# Mutating an antibody Fv against a Streptomyces AlpA family regulator

The starting design was an antibody Fv whose two chains sat across a strand and loop of an AlpA family transcriptional regulator from Streptomyces.

Target: MTTPHGRDGRPLVTTDLAAYSLGMTPKRFRDWARRRHLTPAGSRPNPARGQALALWDLADITDATQDKTPAGEQTPTHAA

Starting design: VH: EVQLVESGGGLIQPGGSLRLSCAASGFTFSNFAMSWVRQAPGKGLEWVSVIDWEGTIYYADSVKGRFTISRDNSKNTLYLQMSSLRAEDTAVYYCARHTDMGFDYWGQGTMVTVSS VL: DIQMTQSPFTLSASVGDRVTITCRASQSIDDYLNWYQQKPGKAPKLLIYAADSLQSGVPSRFSGSESGTDFTLTISSLQPEDFATYYCQQDYGWPLTFGQGTKVEIK

A model of the two together, with the target as the first chain:
Amino acid sequence: MTTPHGRDGRPLVTTDLAAYSLGMTPKRFRDWARRRHLTPAGSRPNPARGQALALWDLADITDATQDKTPAGEQTPTHAA
Amino acid sequence: EVQLVESGGGLIQPGGSLRLSCAASGFTFSNFAMSWVRQAPGKGLEWVSVIDWEGTIYYADSVKGRFTISRDNSKNTLYLQMSSLRAEDTAVYYCARHTDMGFDYWGQGTMVTVSS
Amino acid sequence: DIQMTQSPFTLSASVGDRVTITCRASQSIDDYLNWYQQKPGKAPKLLIYAADSLQSGVPSRFSGSESGTDFTLTISSLQPEDFATYYCQQDYGWPLTFGQGTKVEIK
Repeated sequence: MTTPHGRDGRPLVTTDLAAYSLGMTPKRFRDWARRRHLTPAGSRPNPARGQALALWDLADITDATQDKTPAGEQTPTHAA
Repeated sequence: EVQLVESGGGLIQPGGSLRLSCAASGFTFSNFAMSWVRQAPGKGLEWVSVIDWEGTIYYADSVKGRFTISRDNSKNTLYLQMSSLRAEDTAVYYCARHTDMGFDYWGQGTMVTVSS
Repeated sequence: DIQMTQSPFTLSASVGDRVTITCRASQSIDDYLNWYQQKPGKAPKLLIYAADSLQSGVPSRFSGSESGTDFTLTISSLQPEDFATYYCQQDYGWPLTFGQGTKVEIK
């Protein structure tokens, strides 16, 4: 296997592509993922830079966008 | 839970050979780049080598030509074959998962001592 | 190779102190700098990546900053569990390189 795949058989995607698919910057995507406890499904070396590339499972991203926890996460305003 | 467990360390004479293993669990090992990082007693950290799932490999100059990193994805295992060992290779060898956040998970290490 | 120079090598501090550790890169490395904590007999633990991004599960008293080629790790109020050795590491270029470490000791 020359390219790692997610749980639904699609290739894993880079942070840039994952962020683009959600209309976010890569920085906002990393913060968004961290808050949802979403972790990378893979990584690869980058010949241009020492920093490795994180790879994401599209199925994980889809599940996270359907989870209302972050969208329903509001600063609590207690009725009392 | 991500776990990385190194083994194969020991005492070896200069010029000898030793193979280290790192057993991985709790993540899809075959999807991640993996590194070895070493630490001489009382000293700092030194990156040694990285390998991805397709065998793209980088080495530190200090080990190039003497060490070979490899992996067996069917066994979730990372390897470091060390040969022509020198006293300065004496260190704890860590297996680490290598991501865009640096080394996000580390094993507890295995000690290699190269001494006459 | 990109050299990372940490200062101080050893720092004595008391619980509650504000602690600052500096790491200087030998060239521009953008924000490609990570910080690790290591306690005696244990593996390093990632604290901060991309110069100022806090790893999940790391207490908010840890922060990172950069100015040019100077990078700073700050502990706003030192806790007993923070006595450890701290390493910076650049992932801008190959080979990956670490600073020499800063040992934070109890005063």

All structures and binding effects described here were computed, and none was measured in a laboratory. Numbering is sequential along each chain. Binder residues are marked heavy or light, and all others belong to the target.

Heavy Asn31 and Ala33 formed backbone hydrogen bonds with target Ser43, while heavy Val50, Asp52 and Tyr58 surrounded target Pro45. Heavy Asp100 made a salt bridge with target Arg30. The light chain held the target loop from Asn46 to Gln51, chiefly through CDR-L3.

## Heavy Asp100Trp and light Gly93Glu

Besides pairing with Arg30, heavy Asp100 in CDR-H3 touched target Gln51 and Ala54; light Gly93 grazed Gly50. Versus the starting design, this mutant was predicted to be the stronger binder, and it became the template for further mutation.

Tryptophan gave up the salt bridge but reached target Pro40, and heavy Asn31 gained a hydrogen bond to the His5 backbone. Added nonpolar packing may have helped, although neither mutation was tested alone.

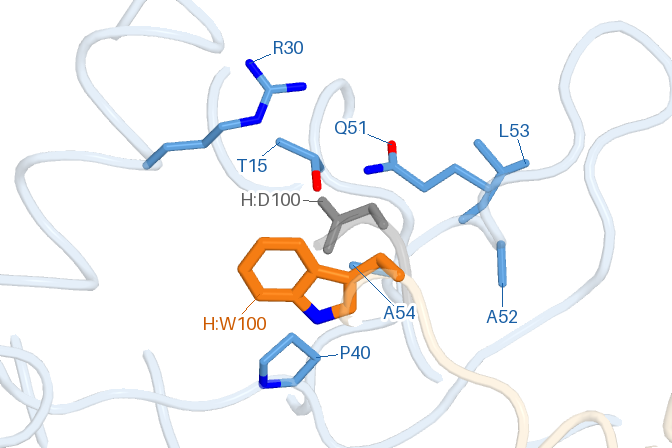
Heavy Asp100Trp is shown near target Arg30, Pro40 and Gln51, with the old side chain gray, the new one orange and target residues blue. Throughout, dashed lines are the polar contacts of just the one model drawn; the text counts only contacts that most of the models share.

## Heavy Phe32Val, Ala33Ile and Tyr58Arg

In CDR-H1, heavy Phe32 covered target Ala41 and Gly42, and heavy Ala33 bonded to Ser43; heavy Tyr58 touched Pro45 and Pro47. After these mutations, the binder was expected to bind more loosely, so the template stayed.

Valine only brushed the strand, isoleucine lost the backbone pairing with Ser43, and arginine found no lasting partner. Poorer fit along the strand was a plausible cause.

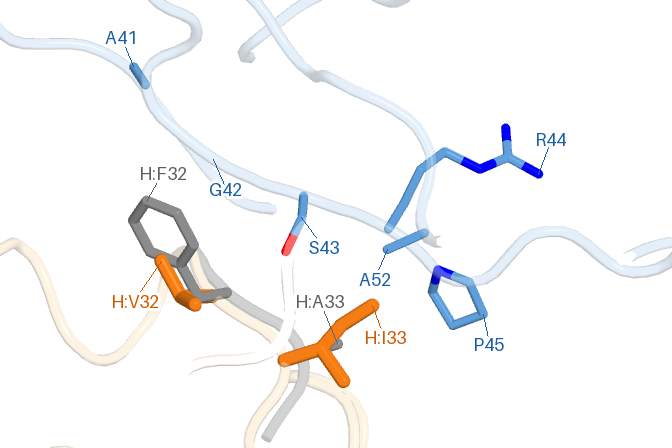
Heavy Ala33Ile and Phe32Val are shown along target Ala41 to Pro45.

## Heavy Trp100Asp and light Trp94Asn

Heavy Trp100 lay against target Pro40, Gln51 and Ala54, while light Trp94 hydrogen-bonded to the Asn46 and Arg49 backbones. In the prediction, the mutant seemed to bind less strongly than the template and was dropped.

The Arg30 salt bridge returned, but the binder shifted and lost its bond to Asn46. Asparagine may have been too short to span the loop.

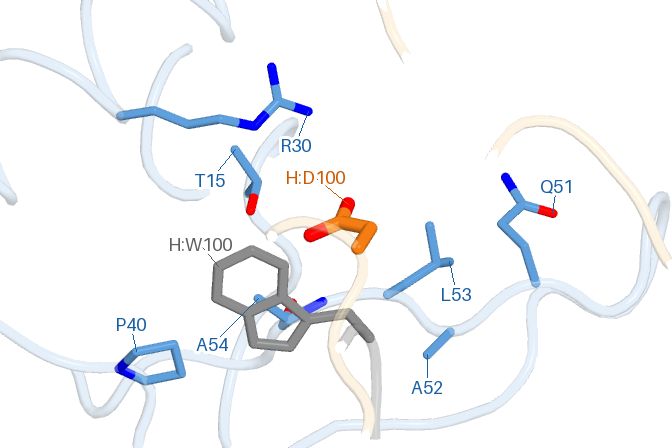
Heavy Trp100Asp is shown among target Arg30, Pro40 and Gln51 to Ala54.

## Heavy Gly55Glu and Trp100Asp, light Glu93Gly

Heavy Gly55 had no stable contact, heavy Trp100 reached target Pro40, and light Glu93 grazed Gly50. Incorporating these mutations was predicted to leave affinity about the same, and the template was kept.

Aspartate regained Arg30, and heavy Glu54 met target Met1, though the new glutamate found no partner. Since the other two mutations restored starting residues, heavy Gly55Glu may have compensated indirectly.

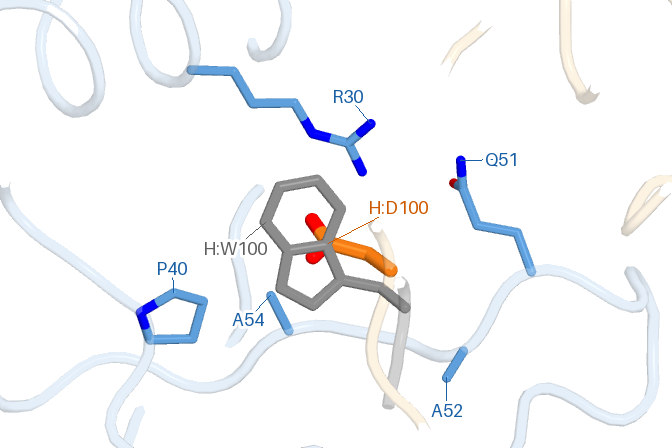
Heavy Trp100Asp is shown with target Arg30, Gln51 and Ala54.

## Heavy Tyr58Ser and light Glu93Tyr

Heavy Tyr58 rested on target Pro45 and Pro47, whereas light Glu93 hardly reached Gly50. Versus the template, the mutant was modelled as an equally good binder and was not adopted.

Serine lost the prolines, tyrosine skimmed Ala48 to Gly50, and the binder shifted. Neither original side chain appeared essential.

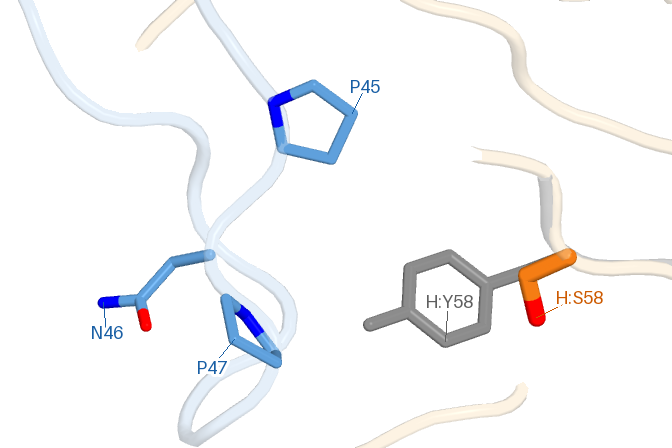
Heavy Tyr58Ser is shown beside target Pro45, Asn46 and Pro47.

## Heavy Ala33Tyr and Trp100Ser

Heavy Ala33 nestled against target Ser43 to Pro45, and heavy Trp100 against Pro40, Gln51 and Ala54. After both mutations, predicted binding was far looser, and they were discarded.

The Fv could not be placed reliably. Tyrosine may have crowded the strand, with the loss of tryptophan packing adding to the cost.

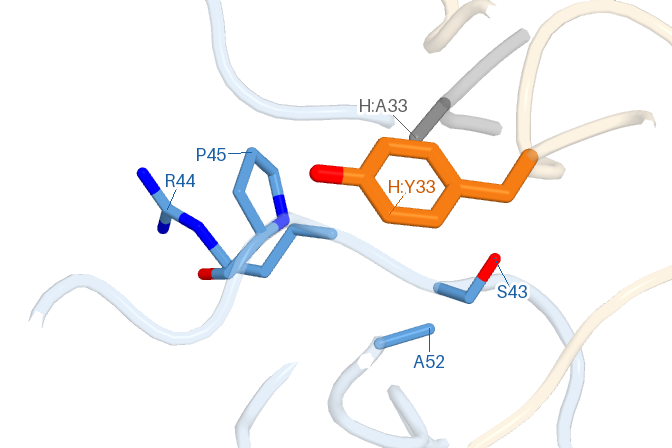
Heavy Ala33Tyr is shown with target Ser43, Arg44 and Pro45.

## Heavy Val50Ser and Thr99Pro, light Tyr32Asn

Heavy Val50 touched target Pro45, heavy Thr99 grazed Ser43 and Ala52, and light Tyr32 lay against Arg49 and Gln51. By computation, the mutant seemed to bind far less strongly than the template, which remained.

No dependable structure emerged. Smaller polar residues could have removed packing, or proline could have distorted CDR-H3.

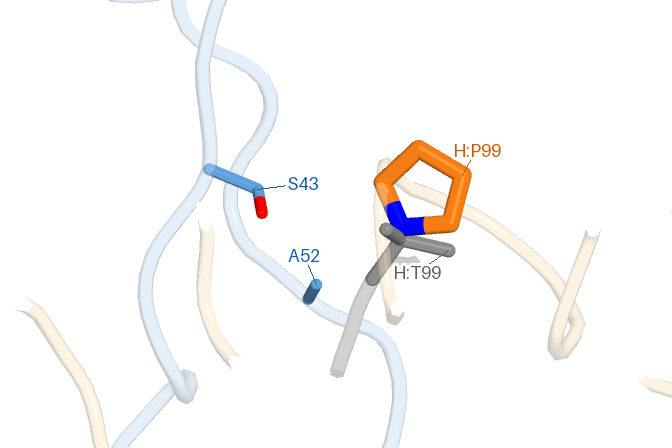
Heavy Thr99Pro is shown near target Ser43 and Ala52.

## Heavy Asp52Leu and light Leu54Ile

Heavy Asp52 in CDR-H2 touched target Pro45; light Leu54 in CDR-L2 had no regular contact. Incorporating the pair was predicted to reduce affinity greatly, and it was rejected.

The new contacts were uncertain. The heavy mutation was the likelier cause, because it replaced a small acid near target Arg44 with a hydrophobic group, whereas the light mutation was conservative.

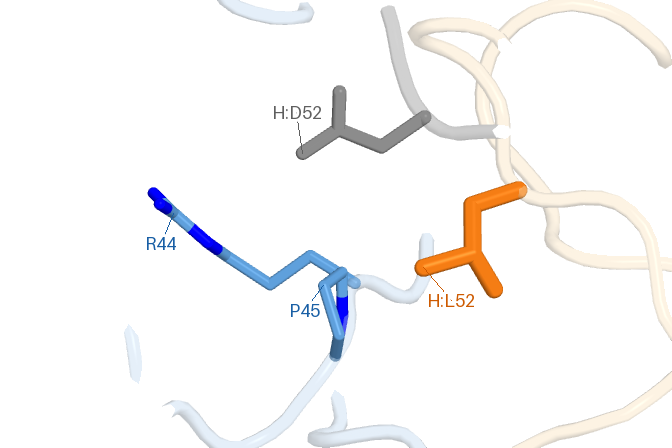
Heavy Asp52Leu is shown beside target Arg44 and Pro45.

## Heavy Phe32Ile and light Tyr32Pro

Heavy Phe32 covered target Ala41 and Gly42, and light Tyr32 covered Arg49 and Gln51. Versus the template, this mutant was the weaker predicted binder and was set aside.

Isoleucine kept only Gly42 and proline only Gln51, while heavy Asn31 lost its bond to Ala41. Broad aromatic rings probably covered these surfaces better.

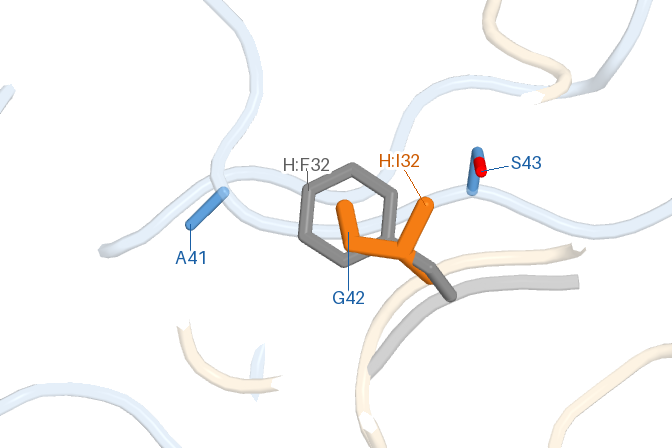
Heavy Phe32Ile is shown against target Ala41, Gly42 and Ser43.

## Heavy Ser30Val, Phe32Val and Asp52Leu

Heavy Ser30 brushed target Pro4, heavy Phe32 met Ala41 and Gly42, and heavy Asp52 met Pro45. After these mutations, the binder was expected to bind far more loosely, and the template stood.

Its position on the target was unresolved. Heavy Phe32Val and Asp52Leu had each appeared in a weaker prediction already, which implicated them without isolating either.

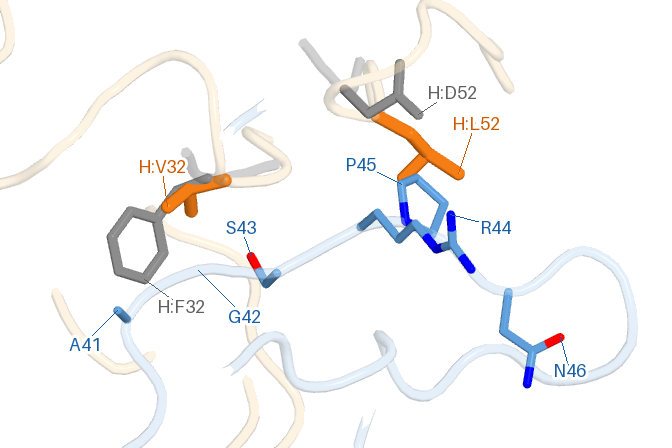
Heavy Asp52Leu and Phe32Val, superimposed on the template's pose, are shown along target Ala41 to Asn46.

## Heavy Asn31Gly and Ala33Trp

Heavy Asn31 touched target Pro4 and Leu12 and bonded to His5, Ala41 and Ser43; heavy Ala33 also paired with Ser43. The modelled mutant seemed to bind far less strongly than the template and was abandoned.

No trustworthy complex was obtained. Glycine removed a well-connected side chain, and tryptophan probably could not fit where alanine had.

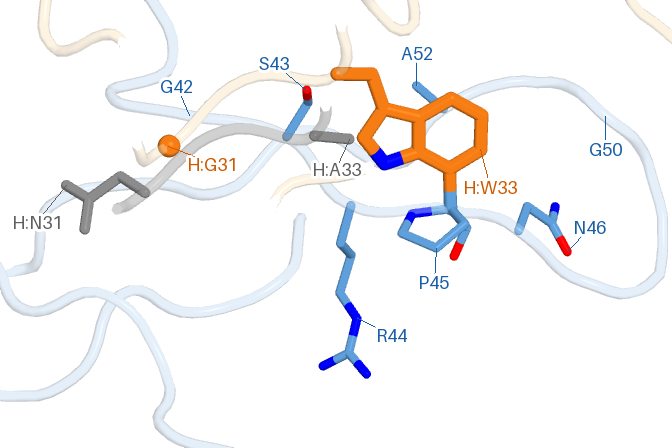
Heavy Ala33Trp and Asn31Gly are shown near target Gly42 to Asn46.

## Heavy Glu54Asp and light Leu96Ile

Heavy Glu54 had no lasting contact, and light Leu96 touched target Gly50. Incorporating these conservative mutations was predicted to boost affinity, and both entered the template.

Aspartate grazed Met1, and isoleucine still met Gly50. Heavy His98 gained a hydrogen bond to the Gly50 backbone as light Tyr92 lost one. The loop may have settled differently, but the contacts offered no clear explanation.

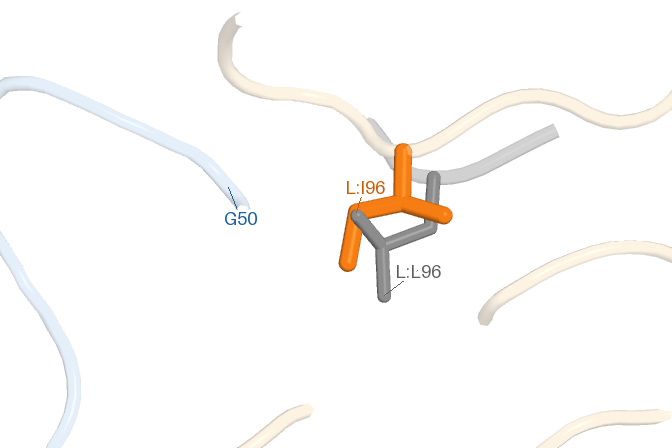
Light Leu96Ile is shown beside target Gly50.

## Heavy Trp100Asp and light Trp94Arg

Heavy Trp100 rested on target Pro40 and Ala54, and light Trp94 held Asn46, Arg49 and Gly50. Versus the template, the mutant was computed to be about as good a binder and was not retained.

Arginine bonded to the backbones of Asn46, Pro47 and Arg49, and aspartate gained backbone pairing with Ala52. Unlike asparagine earlier, arginine apparently had enough reach to stand in for light Trp94.

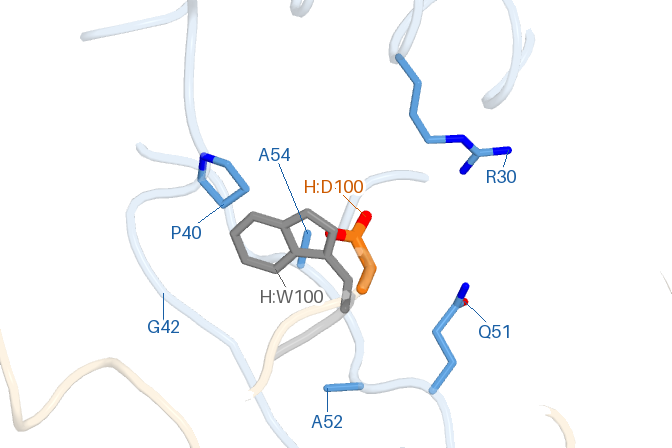
Heavy Trp100Asp is shown among target Pro40, Gln51, Ala52 and Ala54.

## Light Asp91Asn and Tyr92Trp

Light Asp91 paired with the backbones of target Gly50 and Gln51, and light Tyr92 leaned on Arg49. After these mutations, the binder was expected to bind much as before, so the template was unchanged.

Asparagine preserved the pairing, presumably because it involved only main-chain atoms. Tryptophan added backbone bonds to the loop, perhaps offset by heavy His98 and light Ile96 losing Gly50.

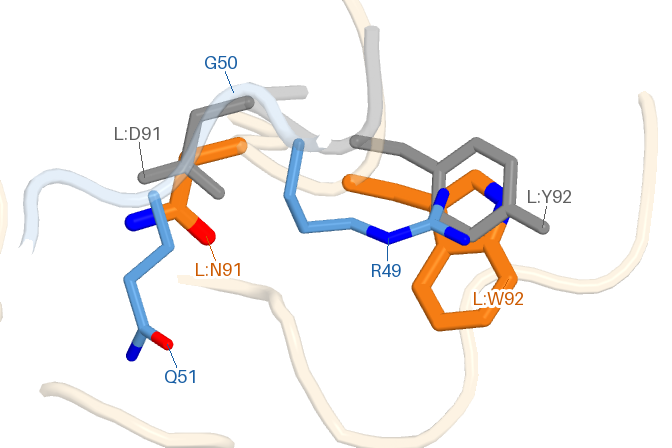
Light Asp91Asn and Tyr92Trp are shown with target Arg49, Gly50 and Gln51.

## Heavy Ala33Pro and Asp52Ala

Heavy Ala33 hydrogen-bonded to target Ser43, and heavy Asp52 touched Arg44 and Pro45. In the model, this mutant seemed to bind far less strongly than the template and was rejected.

Proline still touched the strand but, lacking an amide hydrogen, could not donate a backbone hydrogen bond, and its bonds to Ser43 were gone. The new alanine lost Arg44. Either loss could have mattered.

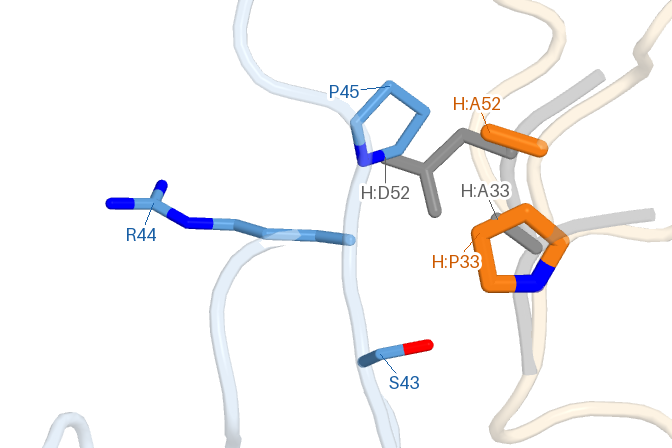
Heavy Ala33Pro and Asp52Ala are shown against target Ser43 to Pro45.

## Heavy Asn31Asp and Trp100Tyr, light Ile96Phe

Heavy Asn31 bonded to target His5, Ala41 and Ser43, heavy Trp100 met Pro40 and Ala54, and light Ile96 met Gly50. Incorporating these mutations was predicted to reduce affinity sharply, and none was kept.

The binding geometry was unreliable. Aspartate lacks the side-chain donor that asparagine offers to backbone carbonyls, and phenylalanine may have crowded Gly50, but the cause remained uncertain.

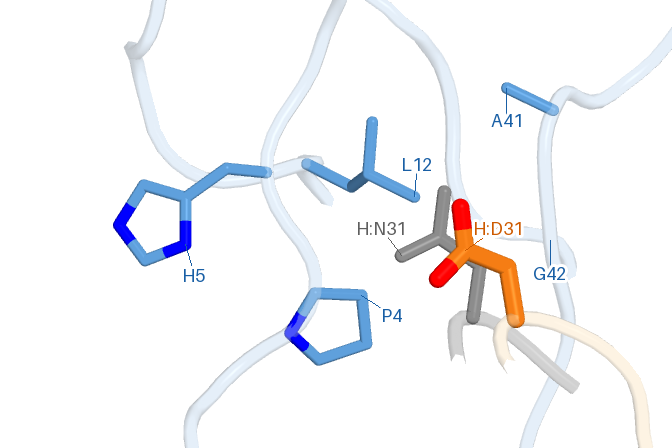
Heavy Asn31Asp is shown among target Pro4, His5, Leu12 and Ala41.

## Heavy Met101Glu and light Tyr49Thr

Neither heavy Met101 in CDR-H3 nor light Tyr49 in the framework consistently touched the target. Versus the template, the mutant was predicted to be the stronger binder and replaced it.

The new residues made no stable contacts either, and heavy Thr99 lost its packing against Ser43. The contacts did not explain the gain.

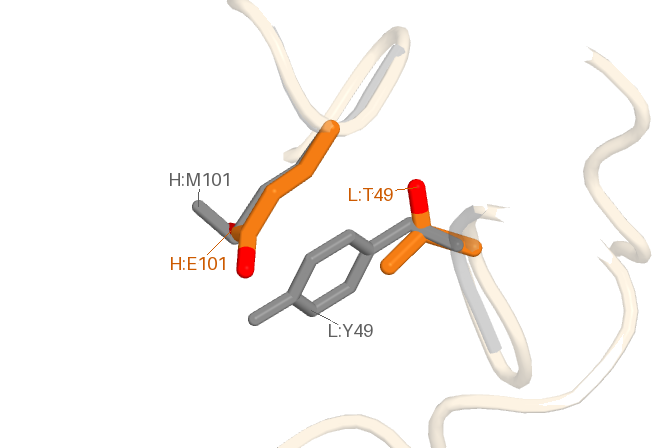
Light Tyr49Thr and heavy Met101Glu are shown, with no target residue near enough to draw.

## Heavy Gly55Glu, light Leu54Met and Tyr92Arg

Heavy Gly55 and light Leu54 lacked stable contacts, while light Tyr92 leaned on target Arg49. After these mutations, the binder was expected to bind more tightly, and all three were kept.

Glutamate formed a salt bridge with target Arg44, heavy Trp53 and Thr56 gained packing on Arg44 and Pro45, and light Tyr32 bonded to Arg49. Methionine stayed out of contact. These gains may have outweighed placing the new arginine near the like-charged Arg49.

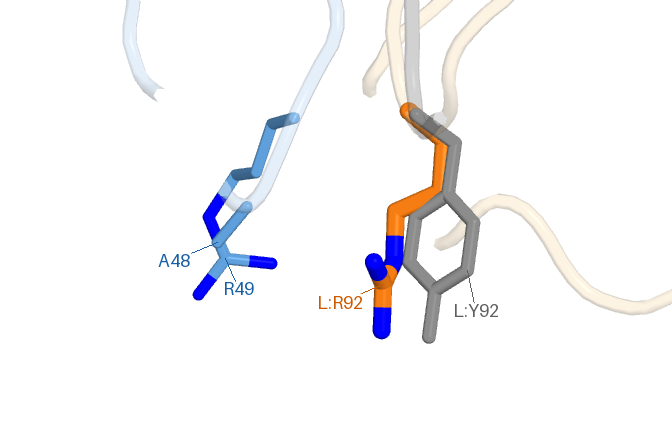
Light Tyr92Arg is shown beside target Ala48 and Arg49.

## The final design and the target's preferences

This last mutant was the best overall and was predicted to bind far better than the starting design. It carried heavy Glu54Asp, Gly55Glu, Asp100Trp and Met101Glu, with light Tyr49Thr, Leu54Met, Tyr92Arg, Gly93Glu and Leu96Ile.

Final design: VH: EVQLVESGGGLIQPGGSLRLSCAASGFTFSNFAMSWVRQAPGKGLEWVSVIDWDETIYYADSVKGRFTISRDNSKNTLYLQMSSLRAEDTAVYYCARHTWEGFDYWGQGTMVTVSS VL: DIQMTQSPFTLSASVGDRVTITCRASQSIDDYLNWYQQKPGKAPKLLITAADSMQSGVPSRFSGSESGTDFTLTISSLQPEDFATYYCQQDREWPITFGQGTKVEIK

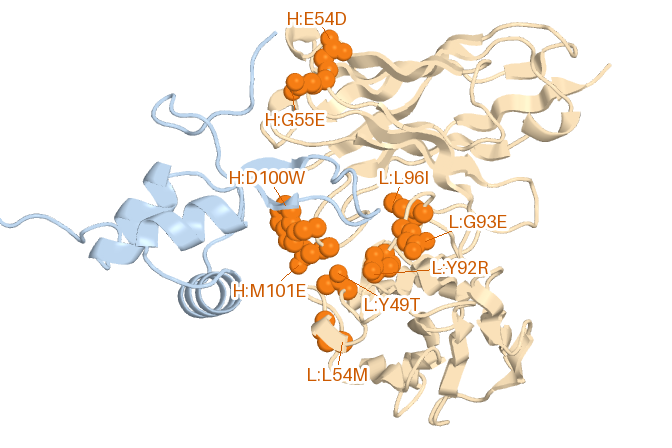
The whole final complex is shown with the target pale blue, the binder pale orange and side chains that differ from the start as orange spheres.

The final interface was modelled with confidence. Along the target strand, the predictions favored heavy Asn31 and a small heavy Ala33 pairing with Ser43, with aromatic heavy Phe32 over Ala41 and Gly42. They also favored acids at heavy 52 and 55, both of which formed salt bridges with Arg44, alongside packing from heavy Val50 and Trp53.

At the target loop, they favored aromatic light Tyr32, backbone pairing from light 91, a long hydrogen-bond donor at light 94 and an aliphatic residue at light 96. Heavy Trp100 covered Pro40 and Ala54, although aspartate was tolerated there in some combinations. Heavy 58 and light 92 and 93 appeared more permissive.

Because mutations always came in groups, these preferences remained inferences. The predictions argued most consistently against bulk or proline at heavy 33, removing the acid at heavy 52, and losing the aromatic ring at position 32 of either binder chain.